Variants of a minibinder against an HxlR family regulator

The target is an HxlR family transcriptional regulator from Actinomycetes.

Target sequence: MGISWEGNAFDPDCPTRVILDRIGDKWTVLIIDILESGPLRFNEIRQAIGGITPKVLTSTLRSLAADGLITREAHAEVPPRVEYRLTDLGRSLREPVSTLRRWAELNASAITDSRERDSGPDESRSRRAPR

Starting binder sequence: SISEEIDEEVEWAMQIAYSMIDPNSPDYKELYALYEKIIAEKDPVEKKRLGKEFEKLFEEVVDRNQ

All structures and binding effects described here are computed predictions, and none has been measured.

1. V62M, in binder helix 3, scores about level with the starting design, which remains the running best. Val62 rests against target Pro54. Methionine keeps that contact and reaches target Phe42, as binder Met20 now does too, but the added nonpolar contact brings no evident benefit.

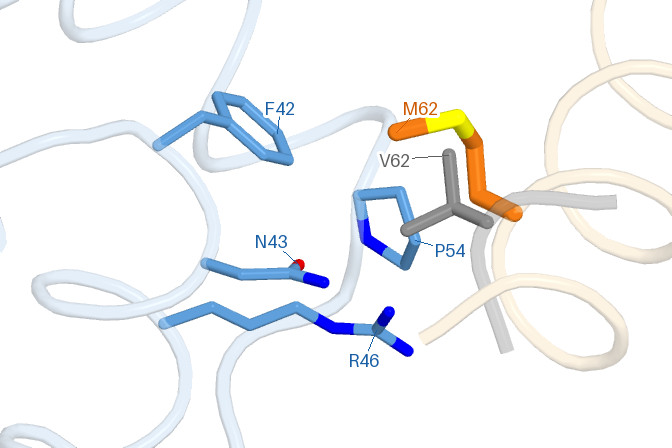
V62M near target Phe42 and Pro54, with the old side chain in gray, the new one in orange and target residues in blue. Only one of the repeated predictions is pictured each time, with dashes for its possible hydrogen bonds; the text goes by what most predictions agree on, which may be fewer bonds.

2. S19W, in helix 1, is inferior by the score and is dropped. Ser19 sits against Val82 on a target strand, and with tryptophan there the binder cannot be placed reliably. The site probably lacks room for an indole ring.

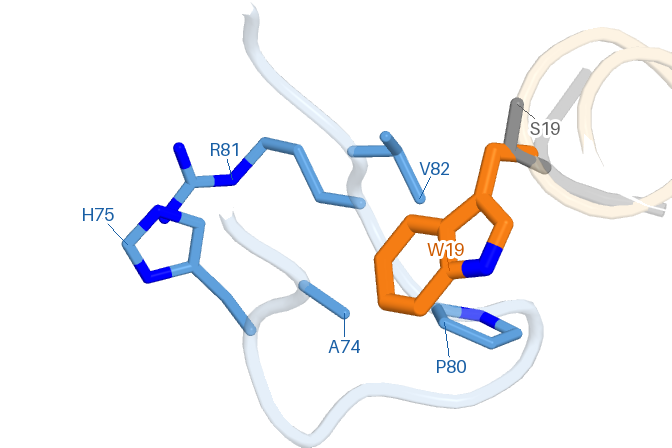
S19W overlaid on the earlier design's pose, near target Pro80, Arg81 and Val82.

3. W12S and Y18V, both in helix 1, give a far inferior score. Trp12 lies against target Leu61, Arg62, Ala65, Arg72 and Tyr84, while Tyr18 meets target Pro80. The variant has no dependable bound model. Losing the broad tryptophan surface is a likely cause, although the mutations are not separated.

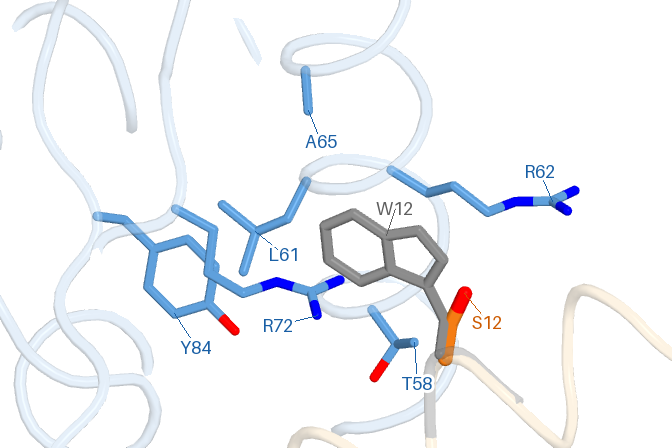
W12S overlaid on the earlier design's pose, among target Leu61, Arg62, Ala65, Arg72 and Tyr84.

4. Pairing E8N in helix 1 with V62M leaves the score essentially unchanged, and neither is kept. Asn8 gives up the Glu8 salt bridge to target Arg62, while Met62 and binder Met20 again reach target Phe42. Binder Trp12 leaves target Tyr84 for Thr58, hydrogen bonding to its backbone. Since V62M alone is neutral, the Glu8 bridge appears dispensable here.

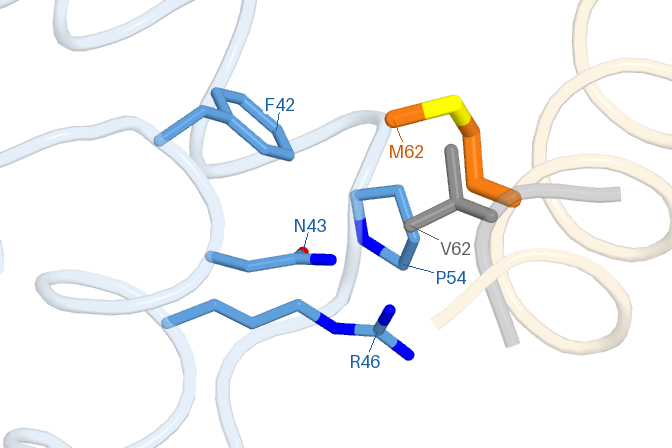
V62M with target Phe42, Asn43, Arg46 and Pro54.

5. E55D, in helix 3, is superior by the score and becomes the running best. Both acids lie against target Lys55 and form a salt bridge with it, so the local contacts do not explain the gain. The shorter side chain may allow a small adjustment, since binder Glu9 gains a hydrogen bond to target Ser59.

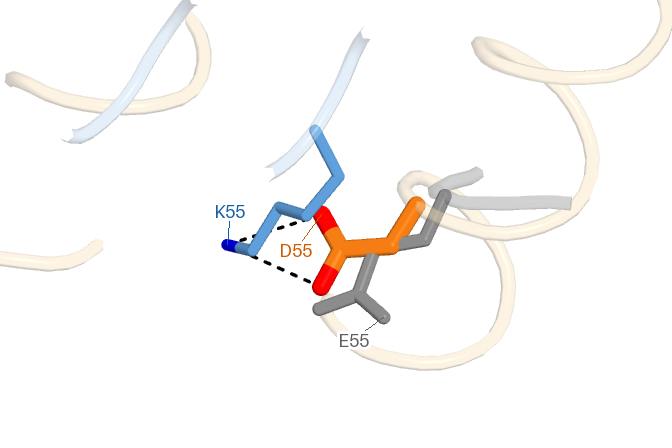
E55D beside target Lys55.

6. Adding E9Q in helix 1 yields a superior score, and the mutation is carried forward. Glu9 forms salt bridges with target Lys55 and Arg62 and a hydrogen bond with Ser59. Gln9 instead hydrogen bonds to the target's Lys55 backbone and Arg62, and fits against Thr58 and Ser59. An amide can both donate and accept hydrogen bonds, which may suit this helix better than a charge. Elsewhere, binder Glu8 and Glu59 gain packing with target Arg62 and Thr53, respectively, while binder Gln66 loses a hydrogen bond to target Arg46.

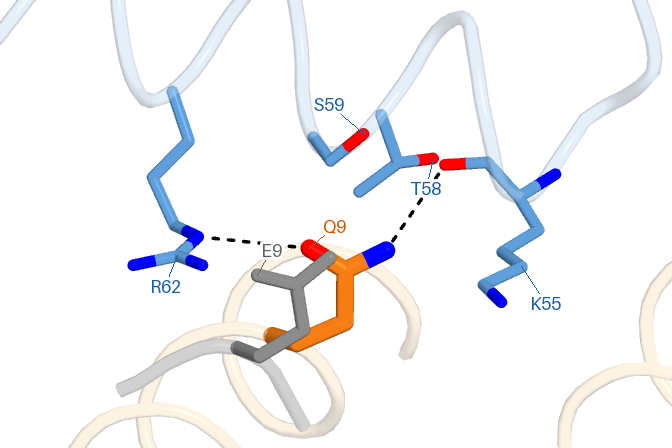
E9Q facing target Lys55, Thr58, Ser59 and Arg62.

7. Q9E with I16T, both in helix 1, is inferior to the running best by the score. Glu9 recovers its salt bridges, and Thr16 keeps the Ile16 contact with target Phe42 but loses Thr58. Undoing the favorable glutamine could account for the decline, so the cost of a smaller, more polar residue at 16 is uncertain.

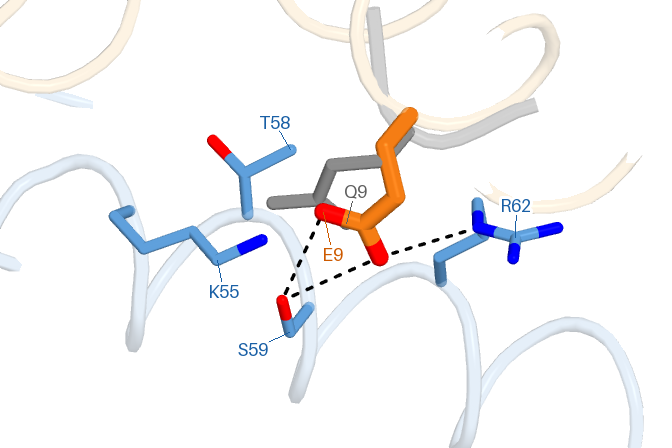
Q9E facing target Lys55, Thr58, Ser59 and Arg62.

8. With A13N in helix 1, the score is far inferior. Ala13 only grazes target Thr58, whereas asparagine presses against it and forms a hydrogen bond. Binder Trp12 and Glu59 gain hydrogen bonds to the target backbone, but binder Gln9 loses its hold on the target's Lys55 backbone and Thr58. The larger residue may crowd out a better arrangement.

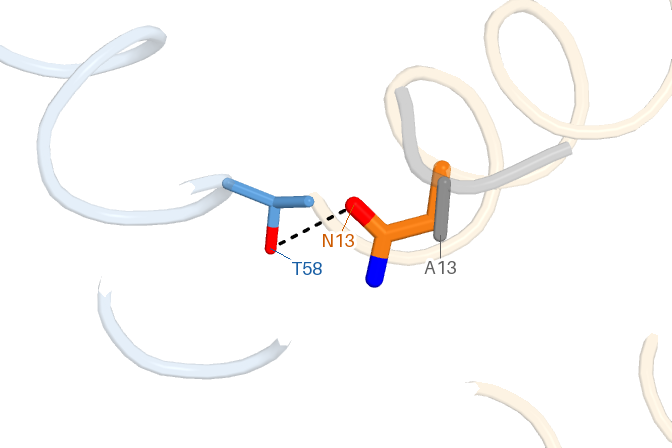
A13N beside target Thr58.

9. E59P, in helix 3, proves far inferior by the score. Glu59 lies along target Thr53 and Pro54, and the proline variant gives no trustworthy placement. Proline lacks a backbone amide hydrogen and probably distorts the helix where it meets the target.

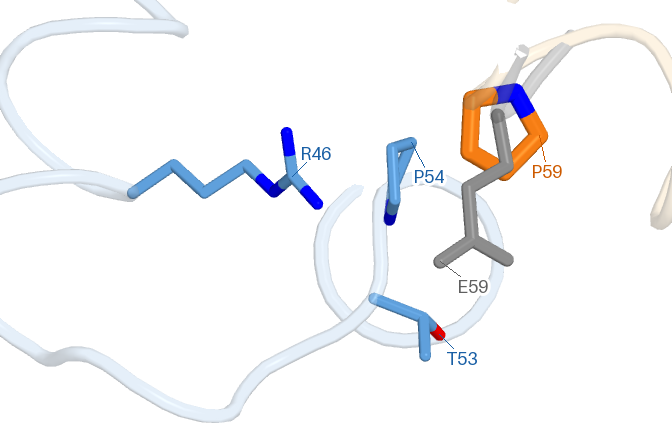
E59P overlaid on the earlier design's pose, near target Arg46, Thr53 and Pro54.

10. E5L in helix 1 and D63M in helix 3 make a variant that scores as far inferior. Glu5 and Asp63 form salt bridges with target Arg62 and Arg46, respectively, and their nonpolar replacements hardly reach these arginines. Binder Gln9 also loses its hydrogen bond to target Arg62. Lost charge pairing is a plausible cause, though each mutation's share is unknown.

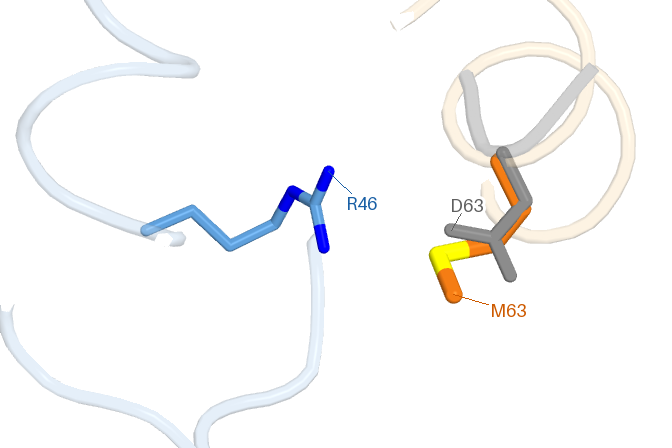
D63M beside target Arg46.

11. M20E in helix 1 and E59N in helix 3 are together superior by the score, and both join the running best. Met20 touches target Asn43, while Glu20 also hydrogen bonds to it and reaches Phe42. Asn59 stays on target Pro54, gives up Thr53 and hydrogen bonds to the Lys55 backbone. Binder Tyr18 and Phe58 gain contact with target Pro79 and Lys55, respectively, although binder Asp55 loses its salt bridge and binder Gln9 leaves target Thr58. The new hydrogen bonds may outweigh these losses, but neither mutation can be credited alone.

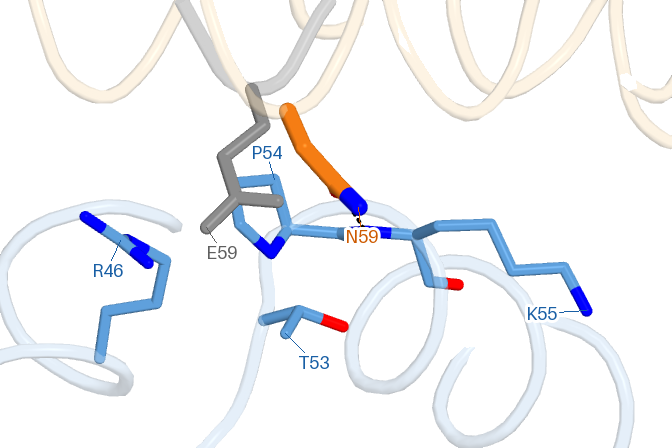
E59N near target Arg46, Thr53, Pro54 and Lys55.

12. By the score, E5W is far inferior to the new running best. Tryptophan only brushes target Arg62, where Glu5 makes a salt bridge. Binder Gln9 loses target Ser59 and Arg62, and binder Trp12 trades target Tyr84 for Thr58. Taken with variant 10, this suggests that an acid at position 5 helps keep helix 1 seated.

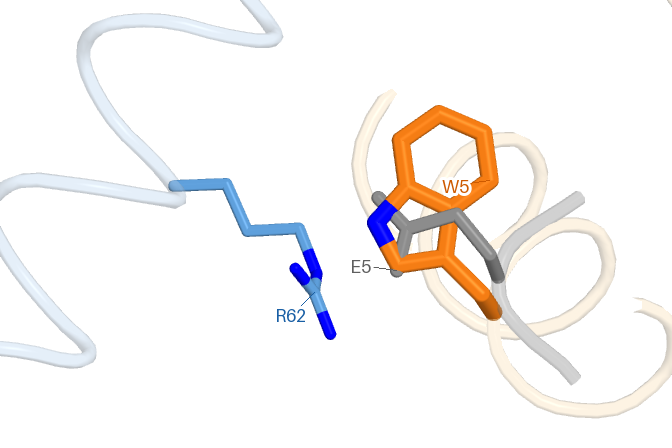
E5W beside target Arg62.

13. Y18W makes little difference to the score and is not retained. Tyr18 covers Pro79 and Pro80 in a target loop, while tryptophan meets only Pro80. Aromatic rings pair well with proline, and either ring seems adequate here.

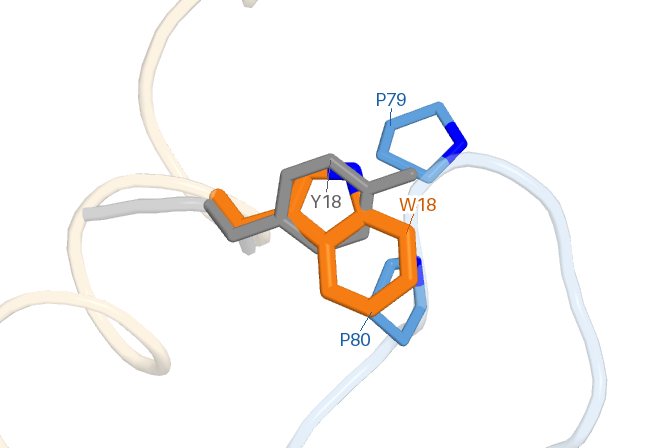
Y18W next to target Pro79 and Pro80.

14. A13G scores on a par with the running best, so alanine stays. Both residues make only marginal contact with target Thr58. Set beside the asparagine result, this suggests that position 13 mainly needs to be small.

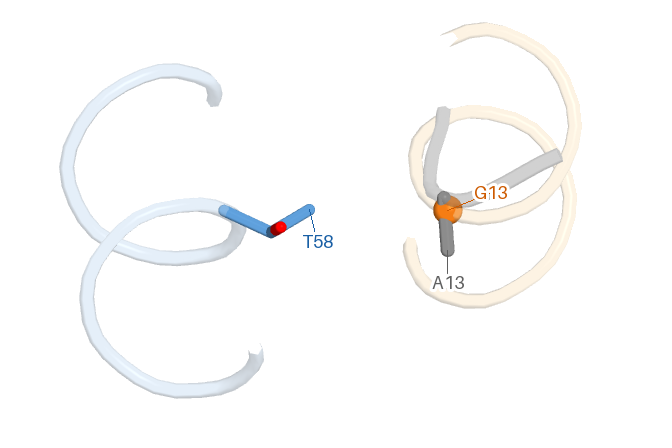
A13G beside target Thr58.

15. Q15Y, in helix 1, gives a comparable score and is left out. Gln15 hydrogen bonds to target Arg72, whereas tyrosine lies against Arg72 and Val82 on the target's strands. The ring's packing may compensate for the lost polar contact.

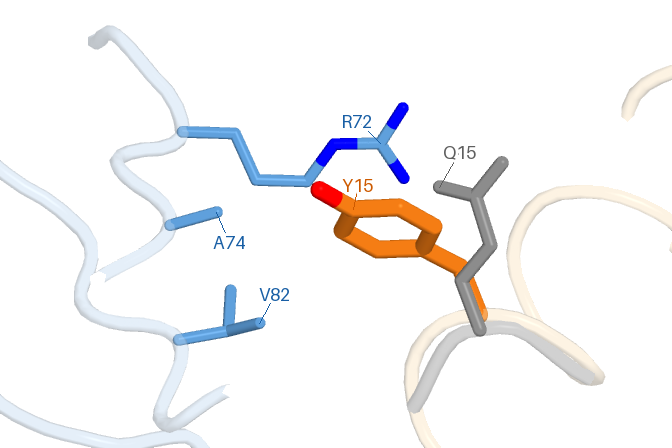
Q15Y near target Arg72, Ala74 and Val82.

16. After V62I the score is about the same, and valine remains. Both branched side chains rest on target Pro54, and the extra carbon finds no new partner. As with methionine, more nonpolar bulk appears to add nothing.

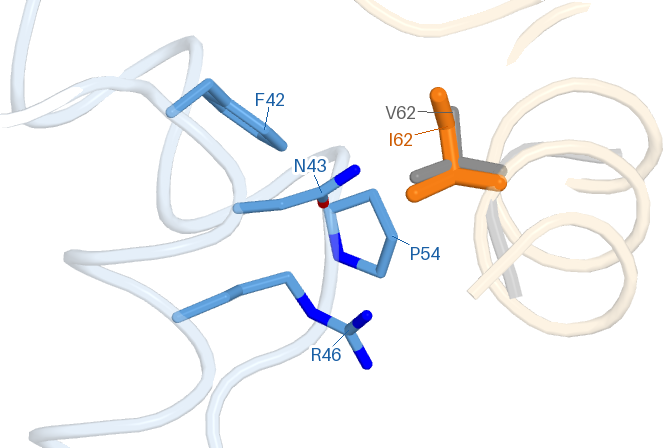
V62I with target Phe42, Asn43, Arg46 and Pro54.

17. D63E roughly ties with the running best and is not adopted. The Asp63 salt bridge to target Arg46 gives way to contact between Glu63 and target Pro54. That bridge therefore seems replaceable, at least when the negative charge is preserved.

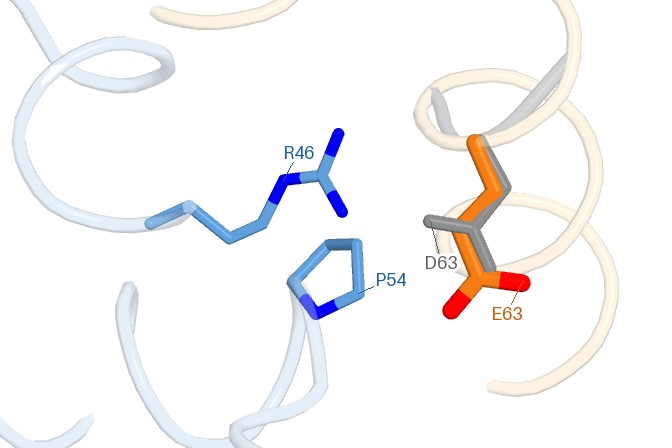
D63E near target Arg46 and Pro54.

18. W12L combined with S19E is far inferior by the score. In the running best, Trp12 spans the target patch around Leu61 and Tyr84, and Ser19 hydrogen bonds to the backbone of target Pro80 and Val82. No reliable complex emerges for the variant. Leucine may underfill the patch, and glutamate may be too long and cannot donate hydrogen bonds as serine does, but their effects are not separated.

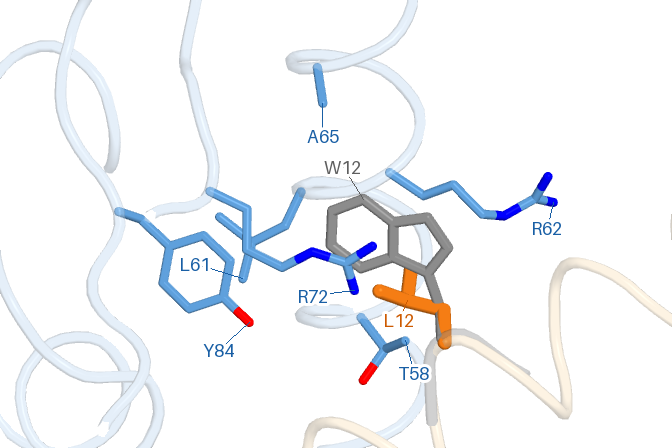
W12L overlaid on the earlier design's pose, among target Leu61, Arg62, Ala65, Arg72 and Tyr84.

The best design overall is variant 11, which carries E9Q, M20E, E55D and E59N. It is far superior to the start by the score, and its interface is predicted with confidence.

Final binder sequence: SISEEIDEQVEWAMQIAYSEIDPNSPDYKELYALYEKIIAEKDPVEKKRLGKEFDKLFNEVVDRNQ

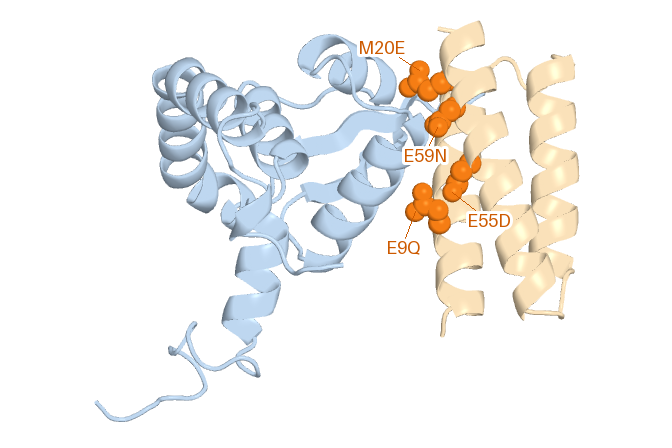
The final complex, with the target in pale blue, the binder in pale orange and side chains that differ from the start as orange spheres.

On binder helix 1, the predictions favor an acid at position 5 and glutamine at 9, both engaging target Arg62. They favor tryptophan at 12, between the target's helix and strands, although it is only ever replaced alongside another mutation. Positions 13 and 19 appear to need small residues: alanine or glycine facing target Thr58, and serine facing the backbone of target Pro80 and Val82. Binder Ile16 supplies nonpolar contact with target Phe42 and Thr58, while position 15 accepts glutamine or tyrosine and 18 accepts tyrosine or tryptophan.

On helix 3, predicted binding is best with aspartate at 55, and with asparagine at 59 accompanied by glutamate at 20 on helix 1, a pair that hydrogen bonds to the target's Lys55 backbone and Asn43. Binder Phe58 and a nonpolar residue at 62 cover target Pro54, and either acid serves at 63. The predictions argue against added bulk at 13 or 19, proline at 59, a nonpolar residue at 5 and, less certainly, a smaller side chain at 12.